The starting design was a 78-residue minibinder that laid its third helix across the heme-degrading monooxygenase HmoA from Bosea sp. OK403. All structures and binding effects described here come from computation rather than measurement.

Target sequence: MIVTVLRSRLKPGVQDEYGPAAQRMSERARTMPGYVSHKGFVADDGERVTIVEFETEEALNQWRVDIEHREAKKRGFENFYSEFKYQICSVIRARAWLAKAPPGKAG

Starting binder sequence: GEDERMLRAVRILAERLLRAAREMGQESVIENAEEILRELREAQSLSPAERKQVAINLLNDIENFFDILEAMEKERRR

This is the structural model for those sequences.
């Protein structure tokens, strides 16, 4: 499993435009072979973190070269981001515990 | 082999990225291009399959930084 960690900050005044654009890319990522998950977080100081998981490095590479994704990143550099940092990680070990089984498979 | 040719091509692109970043005074991109070149040198000790994968990964990184430089150039010209 490969985990990408994207850290970013937005330019002032673009949050209303950024949300829908980010949602469209999340929906696009879900269609990619080997997709596992996508989730975004916003810290108290405004830094954003997006965690995206793929089954394999090859699957991630298909996402990284996806034309719609690349064009969206390019628009992000031009219009949204004041800071853009990323790490690509392999999972060494993982454990999970759920106090209660999650309801159905609703995203 | 193909892995060695891919690494050589990616190194040429990384060197072009570094030159462009220096000409634009973009320190953060300079640092990233230098790190990419270091990783390309370190990849010489990997297996052919691993070298090919590193070349693919670093090419994607180089493309991101060229897109960043282009965005900064557009901002500077406005």
């Amino acid at each position: 499993m490969i985990v990408t960690v994207l850290r970013s900050r937005l330019k002032p005044g673009v949050q209303d435009e950024y949300g829908p654009a980010a949602q469209r890319m999340s929906e696009r990522a879900r269609t990619m072979p080997g997709y596992v998950s996508h989730k975004g977080f916003v810290a108290d100081d405004g830094e954003r973190v997006t965690i995206v998981e793929f089954e394999t490095e090859e699957a991630l590479n298909q996402w990284r070269v996806d034309i719609e994704h690349r064009e969206a990143k390019k628009r992000g550099f031009e219009n949204f981001y004041s800071e853009f940092k990323y790490q690509i990680c392999s999972v060494i070990r993982a454990r999970a515990w759920l106090a209660k089984a999650p309801p159905g498979k609703a995203g | 082999g193909e892995d060695e040719r891919m690494l050589r091509a990616v190194r040429i692109l990384a060197e072009r990225l570094l030159r462009a970043a220096r000409e634009m005074g973009q320190e953060s991109v300079i640092e990233n291009a230098e790190e990419i070149l270091r990783e390309l040198r370190e990849a010489q000790s990997l297996s052919p399959a691993e070298r090919k994968q590193v070349a693919i990964n670093l090419l994607n990184d180089i493309e991101n930084f060229f897109d960043i430089l282009e965005a900064m150039e557009k901002e500077r010209r406005r």

At one end of the interface, binder Gln53, Ile56 and Asn57 met target Glu57 and Asn61. The middle of the helix faced basic target residues (Arg64, Arg70, Lys73 and Lys74) and aromatic ones (Phe77, Phe84 and Tyr86), and the far end reached target Glu78. Every mutation below was made in the binder.

The first candidate combined Phe65 to Ile with Ala71 to Arg. Phe65 had grazed target Tyr86, and Ala71 had rested against target Phe77 and Glu78. Carrying both mutations, the binder was predicted to bind far worse than the starting design. No reliable pose emerged. Arginine may have been too large for the site, but the two effects could not be separated.

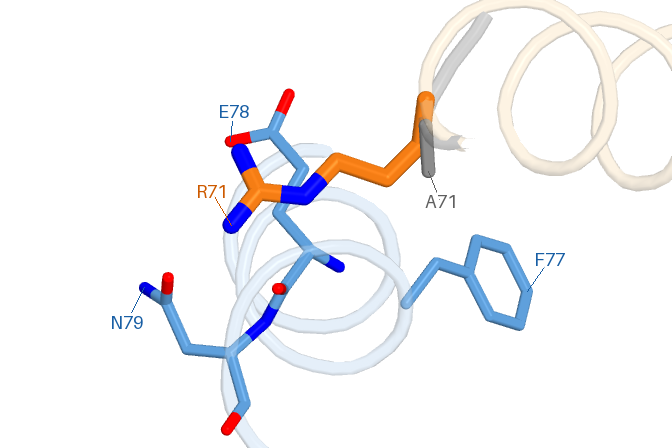
Ala71 to Arg, overlaid on the earlier pose near target Phe77 and Glu78, with the old side chain gray, the new one orange and target residues blue. The close-ups each come from a single predicted structure, whose polar contacts are dashed; the discussion ignores those that don't recur across predictions.

Asn60 to Ser was next paired with Asn64 to His. Asn60 had touched target Arg64, while Asn64 had hydrogen-bonded to target Lys73 and Tyr86. When these were applied, predicted binding stayed about flat, and the starting design was retained. Serine still touched target Arg64, and histidine lay against target Phe77, Phe84 and Tyr86, perhaps trading hydrogen bonds for packing of similar value.

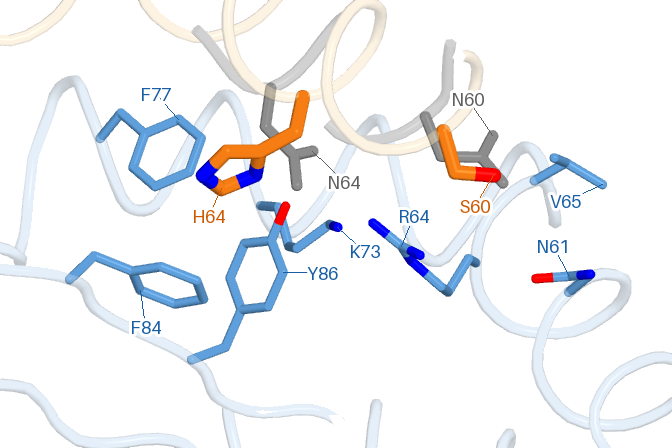
Asn60 to Ser and Asn64 to His, with target Arg64, Lys73, Phe77, Phe84 and Tyr86.

Asn64 to Arg, made alone, replaced the same hydrogen-bonding amide. For predicted binding, the mutation was strongly detrimental. The binder could not be placed with confidence. In this sequence, an added positive charge may have been poorly tolerated near target Arg64 and Lys73.

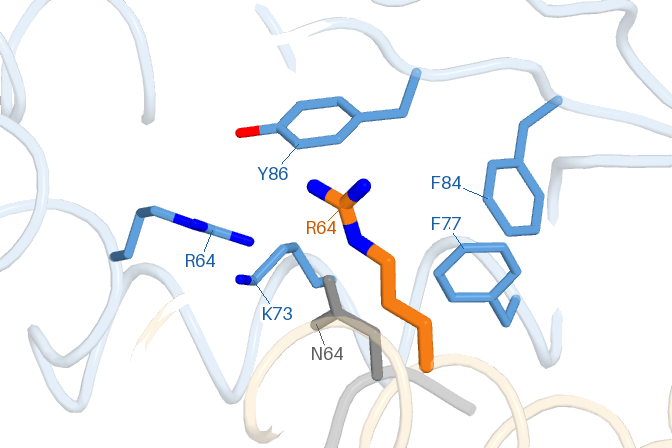
Asn64 to Arg, with target Arg64, Lys73, Phe77, Phe84 and Tyr86.

Glu70 to Tyr altered a residue that formed a salt bridge with target Lys74. With it, the modelled binder appeared to bind about as tightly as before, and it was not kept. Tyrosine only brushed target Glu78, and binder Asp67 lost its salt bridge to target Arg70. Those two charge pairs apparently contributed little overall.

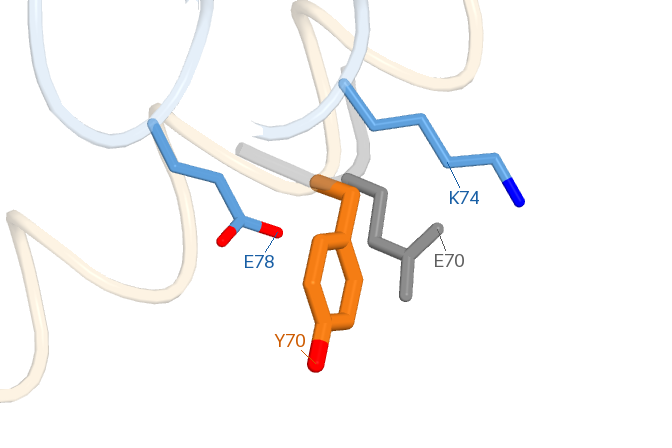
Glu70 to Tyr, with target Lys74 and Glu78.

Ile68 to Phe enlarged a side chain that sat against target Phe77. The mutation weakened predicted binding. The new ring made scant contact with Phe77, and the salt bridge from binder Asp67 to target Arg70 again disappeared. Branched isoleucine probably fitted this surface better than a flat ring.

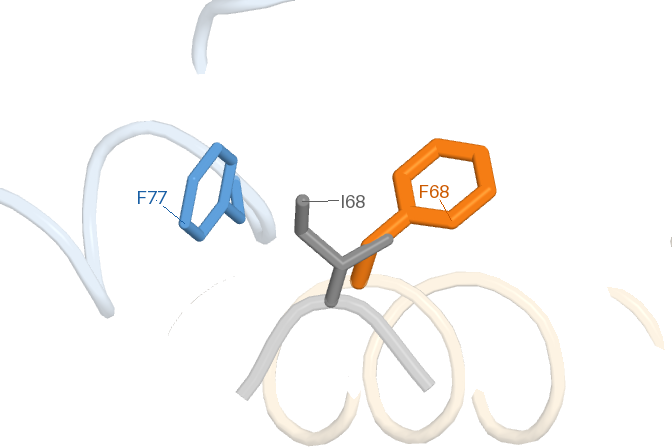
Ile68 to Phe, with target Phe77.

Consider Ala71 to Val, at the methyl group touching target Phe77 and Glu78, which tended to worsen computed binding. Valine kept both contacts, but binder Asp67 drew away from target Lys74. The extra bulk may have propped the helix off the surface.

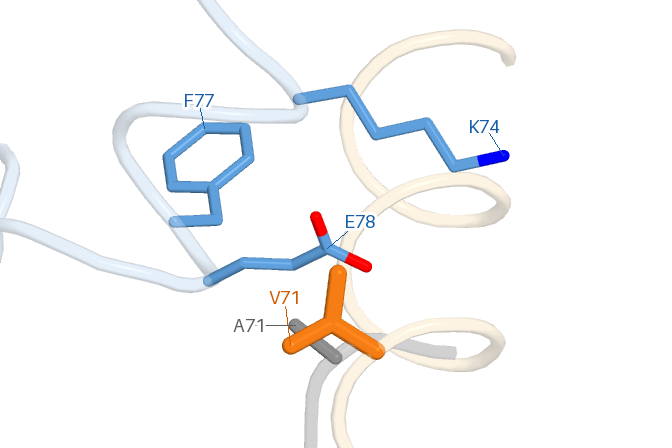
Ala71 to Val, with target Lys74, Phe77 and Glu78.

Asp67 to Trp replaced a residue that paired with target Arg70 and touched target Lys74 and Phe77. Carrying it, the binder was predicted to bind better, and this became the best design so far. Tryptophan lay against target Arg70, Lys73, Lys74 and Phe77, and binder Gln53 gained a hydrogen bond to target Asn61. Lysine and arginine have long hydrocarbon stems, and covering these with a broad ring probably outweighed the salt bridges lost at binder positions 67 and 70.

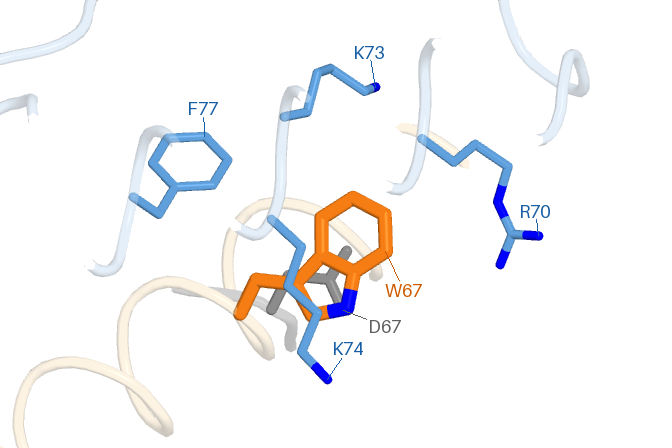
Asp67 to Trp, with target Arg70, Lys73, Lys74 and Phe77.

On that background, Glu63 to Pro was combined with Lys74 to Glu. The old residues had formed salt bridges with target Arg70 and Glu78, respectively. When both mutations were applied, predicted binding went down. Neither new residue held a steady target contact. Proline disrupts helices and glutamate could repel target Glu78, so either might have been responsible.

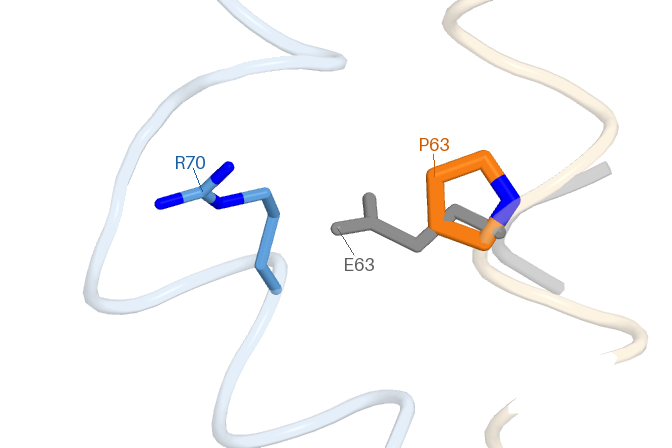
Glu63 to Pro, with target Arg70.

Gln53 to Thr shortened a side chain that touched target Glu57 and hydrogen-bonded to target Asn61. For computed binding, this was detrimental. Threonine still met Glu57 but lacked the bond to Asn61, a loss that new contacts from binder Asn57 apparently did not offset.

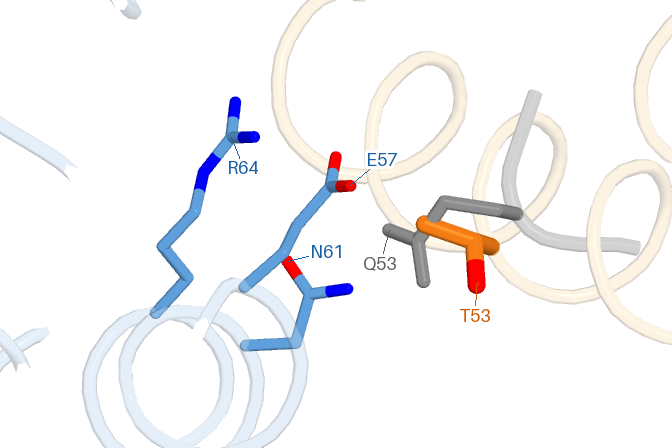
Gln53 to Thr, with target Glu57, Asn61 and Arg64.

The next candidate joined Ile68 to Tyr with Glu75 to Lys. Ile68 had packed against target Phe77, and Glu75 had paired with target Lys11. With both, the modelled binder appeared to bind much less tightly. Tyrosine hardly reached Phe77, as with phenylalanine earlier, and the new lysine brought a like charge close to Lys11. Both defects plausibly contributed.

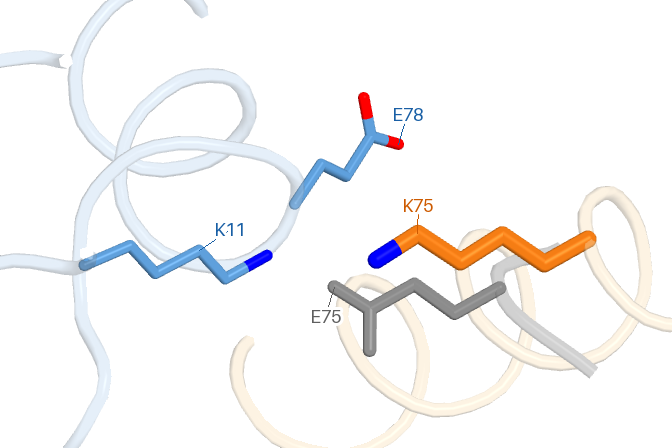
Glu75 to Lys, with target Lys11 and Glu78.

Asn64 to Trp was tested with Ala71 to Val. Asn64 now touched target Phe77 as well as bonding to target Lys73 and Tyr86, while Ala71 touched target Glu78. The pair greatly weakened predicted binding and left no dependable pose. Valine had already been unfavorable alone, so the role of tryptophan remained uncertain.

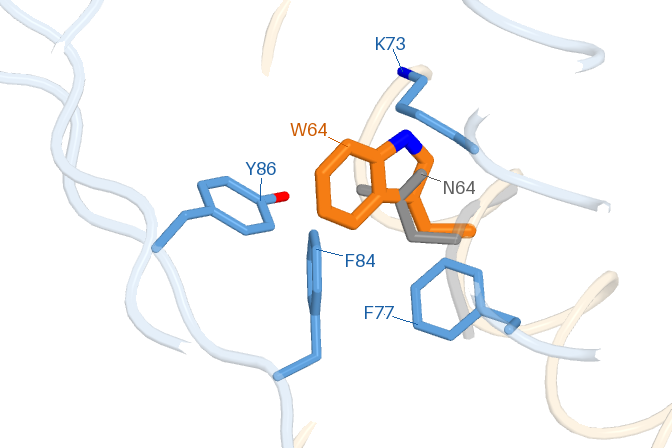
Asn64 to Trp, with target Lys73, Phe77, Phe84 and Tyr86.

Consider Gln53 to Tyr, again at the contact with target Glu57 and Asn61, which tended to worsen modelled binding. The ring spread over target Glu57 and Glu58 but made no hydrogen bond to Asn61. A wider contact seemed a poor substitute for that specific bond.

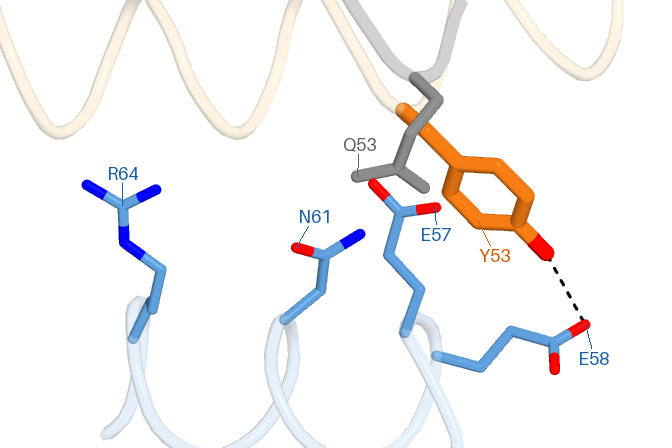
Gln53 to Tyr, with target Glu57, Glu58, Asn61 and Arg64.

Ala71 to Gly removed the methyl group touching target Glu78. Carrying this mutation, the binder was predicted to bind better, and it became the best design so far, retaining Trp67. Glycine scarcely met Glu78, but binder Glu70 now packed against it, while binder Asn64 lost its bond to target Lys73. Glycine usually costs helix stability, yet here it may have let the helix settle closer, consistent with the penalty for valine.

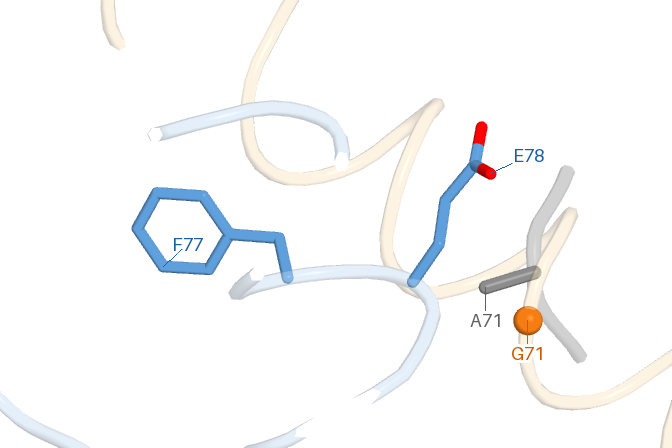
Ala71 to Gly, with target Phe77 and Glu78.

Gln53 to Arg put a positive charge in place of the amide beside target Glu57 and Asn61. When it was applied, computed binding went down. Arginine formed a salt bridge with Glu57 but, like threonine and tyrosine, missed Asn61, which again suggested that the hydrogen bond mattered.

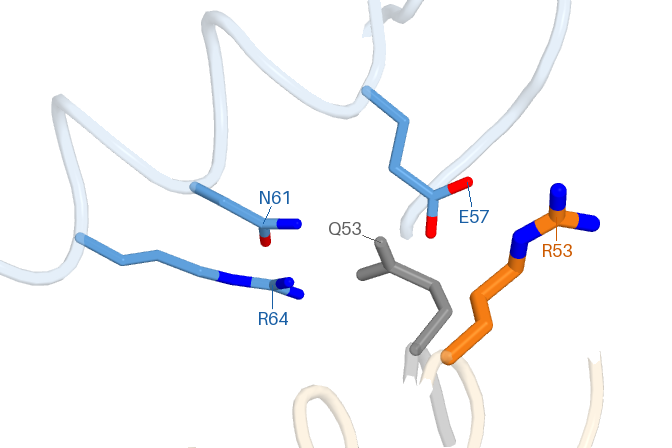
Gln53 to Arg, with target Glu57, Asn61 and Arg64.

Gln53 to Met, at the same site, was combined with Gly71 to Ala, where glycine lay just at the edge of target Glu78. For predicted binding, the combination was strongly detrimental. Methionine touched target Glu57 and Glu58 without bonding to Asn61. Alanine regained contact with Glu78, and binder Glu70 lost it. The two costs probably added together.

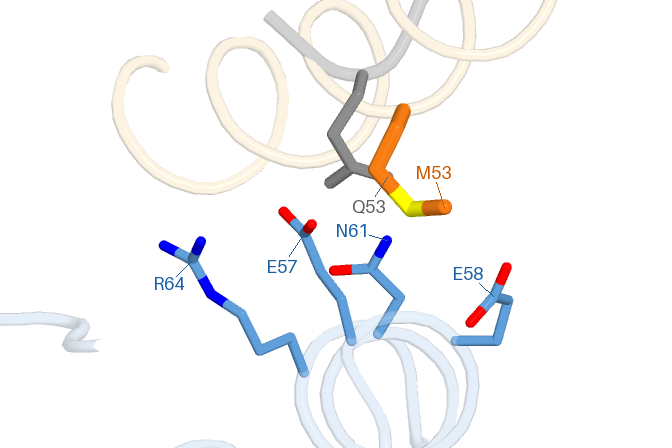
Gln53 to Met, with target Glu57, Glu58, Asn61 and Arg64.

Asn60 to Asp was paired with Asn64 to Arg. Asn60 had touched target Arg64 and hydrogen-bonded to target Lys73, while Asn64 had touched target Phe77 and bonded to target Tyr86. With both, the modelled binder appeared to bind more tightly, and the pair was kept. Aspartate formed salt bridges with target Arg64 and Lys73, and the new arginine lay across target Phe77, Phe84 and Tyr86, although binder Asp61 lost contact with Tyr86. The same arginine had fared badly in the starting design. Aspartate may have offset the local positive charge, but Trp67 and Gly71 were also now present, so neither new mutation could be credited alone.

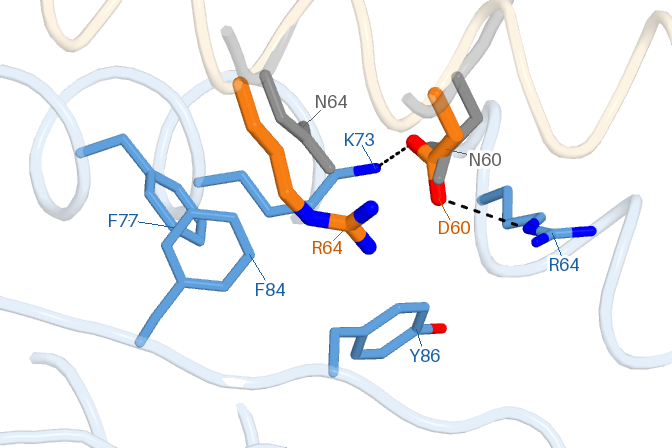
Asn60 to Asp and Asn64 to Arg, with target Arg64, Lys73, Phe77, Phe84 and Tyr86.

This candidate, carrying Asp60, Arg64, Trp67 and Gly71, was the best overall. Its interface was modelled with confidence, and its predicted binding far exceeded that of the starting design.

Final binder sequence: GEDERMLRAVRILAERLLRAAREMGQESVIENAEEILRELREAQSLSPAERKQVAINLLDDIERFFWILEGMEKERRR

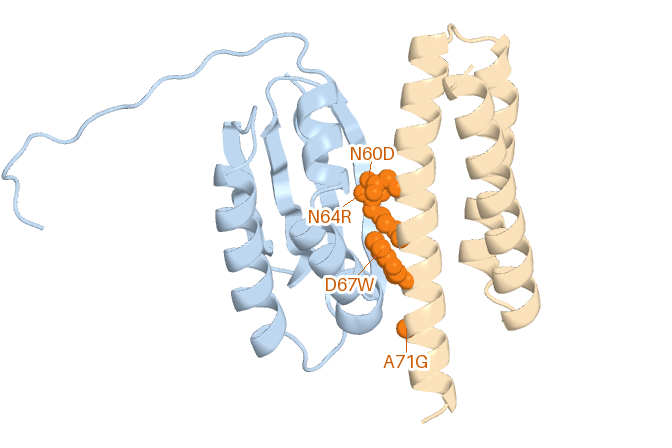
The final complex, with the target pale blue, the binder pale orange and side chains that differ from the start shown as orange spheres.

For this target, the predictions favored a helix with a broad aromatic side chain at binder position 67, covering target Phe77 and the neighboring basic residues. They preferred isoleucine to a ring at position 68, glycine at position 71, and glutamine at position 53 to hydrogen-bond with target Asn61. Aspartate at position 60, facing target Arg64 and Lys73, was favored together with arginine at position 64 over the target's aromatic patch. Binder Glu63, Lys74 and Glu75 supplied charges complementary to target Arg70, Glu78 and Lys11, though none was tested alone, while position 70 tolerated tyrosine. The predictions argued against bulk at position 71, replacing Gln53, and introducing Arg64 without its accompanying mutations, and less certainly against proline within the helix or charge reversals at positions 74 and 75.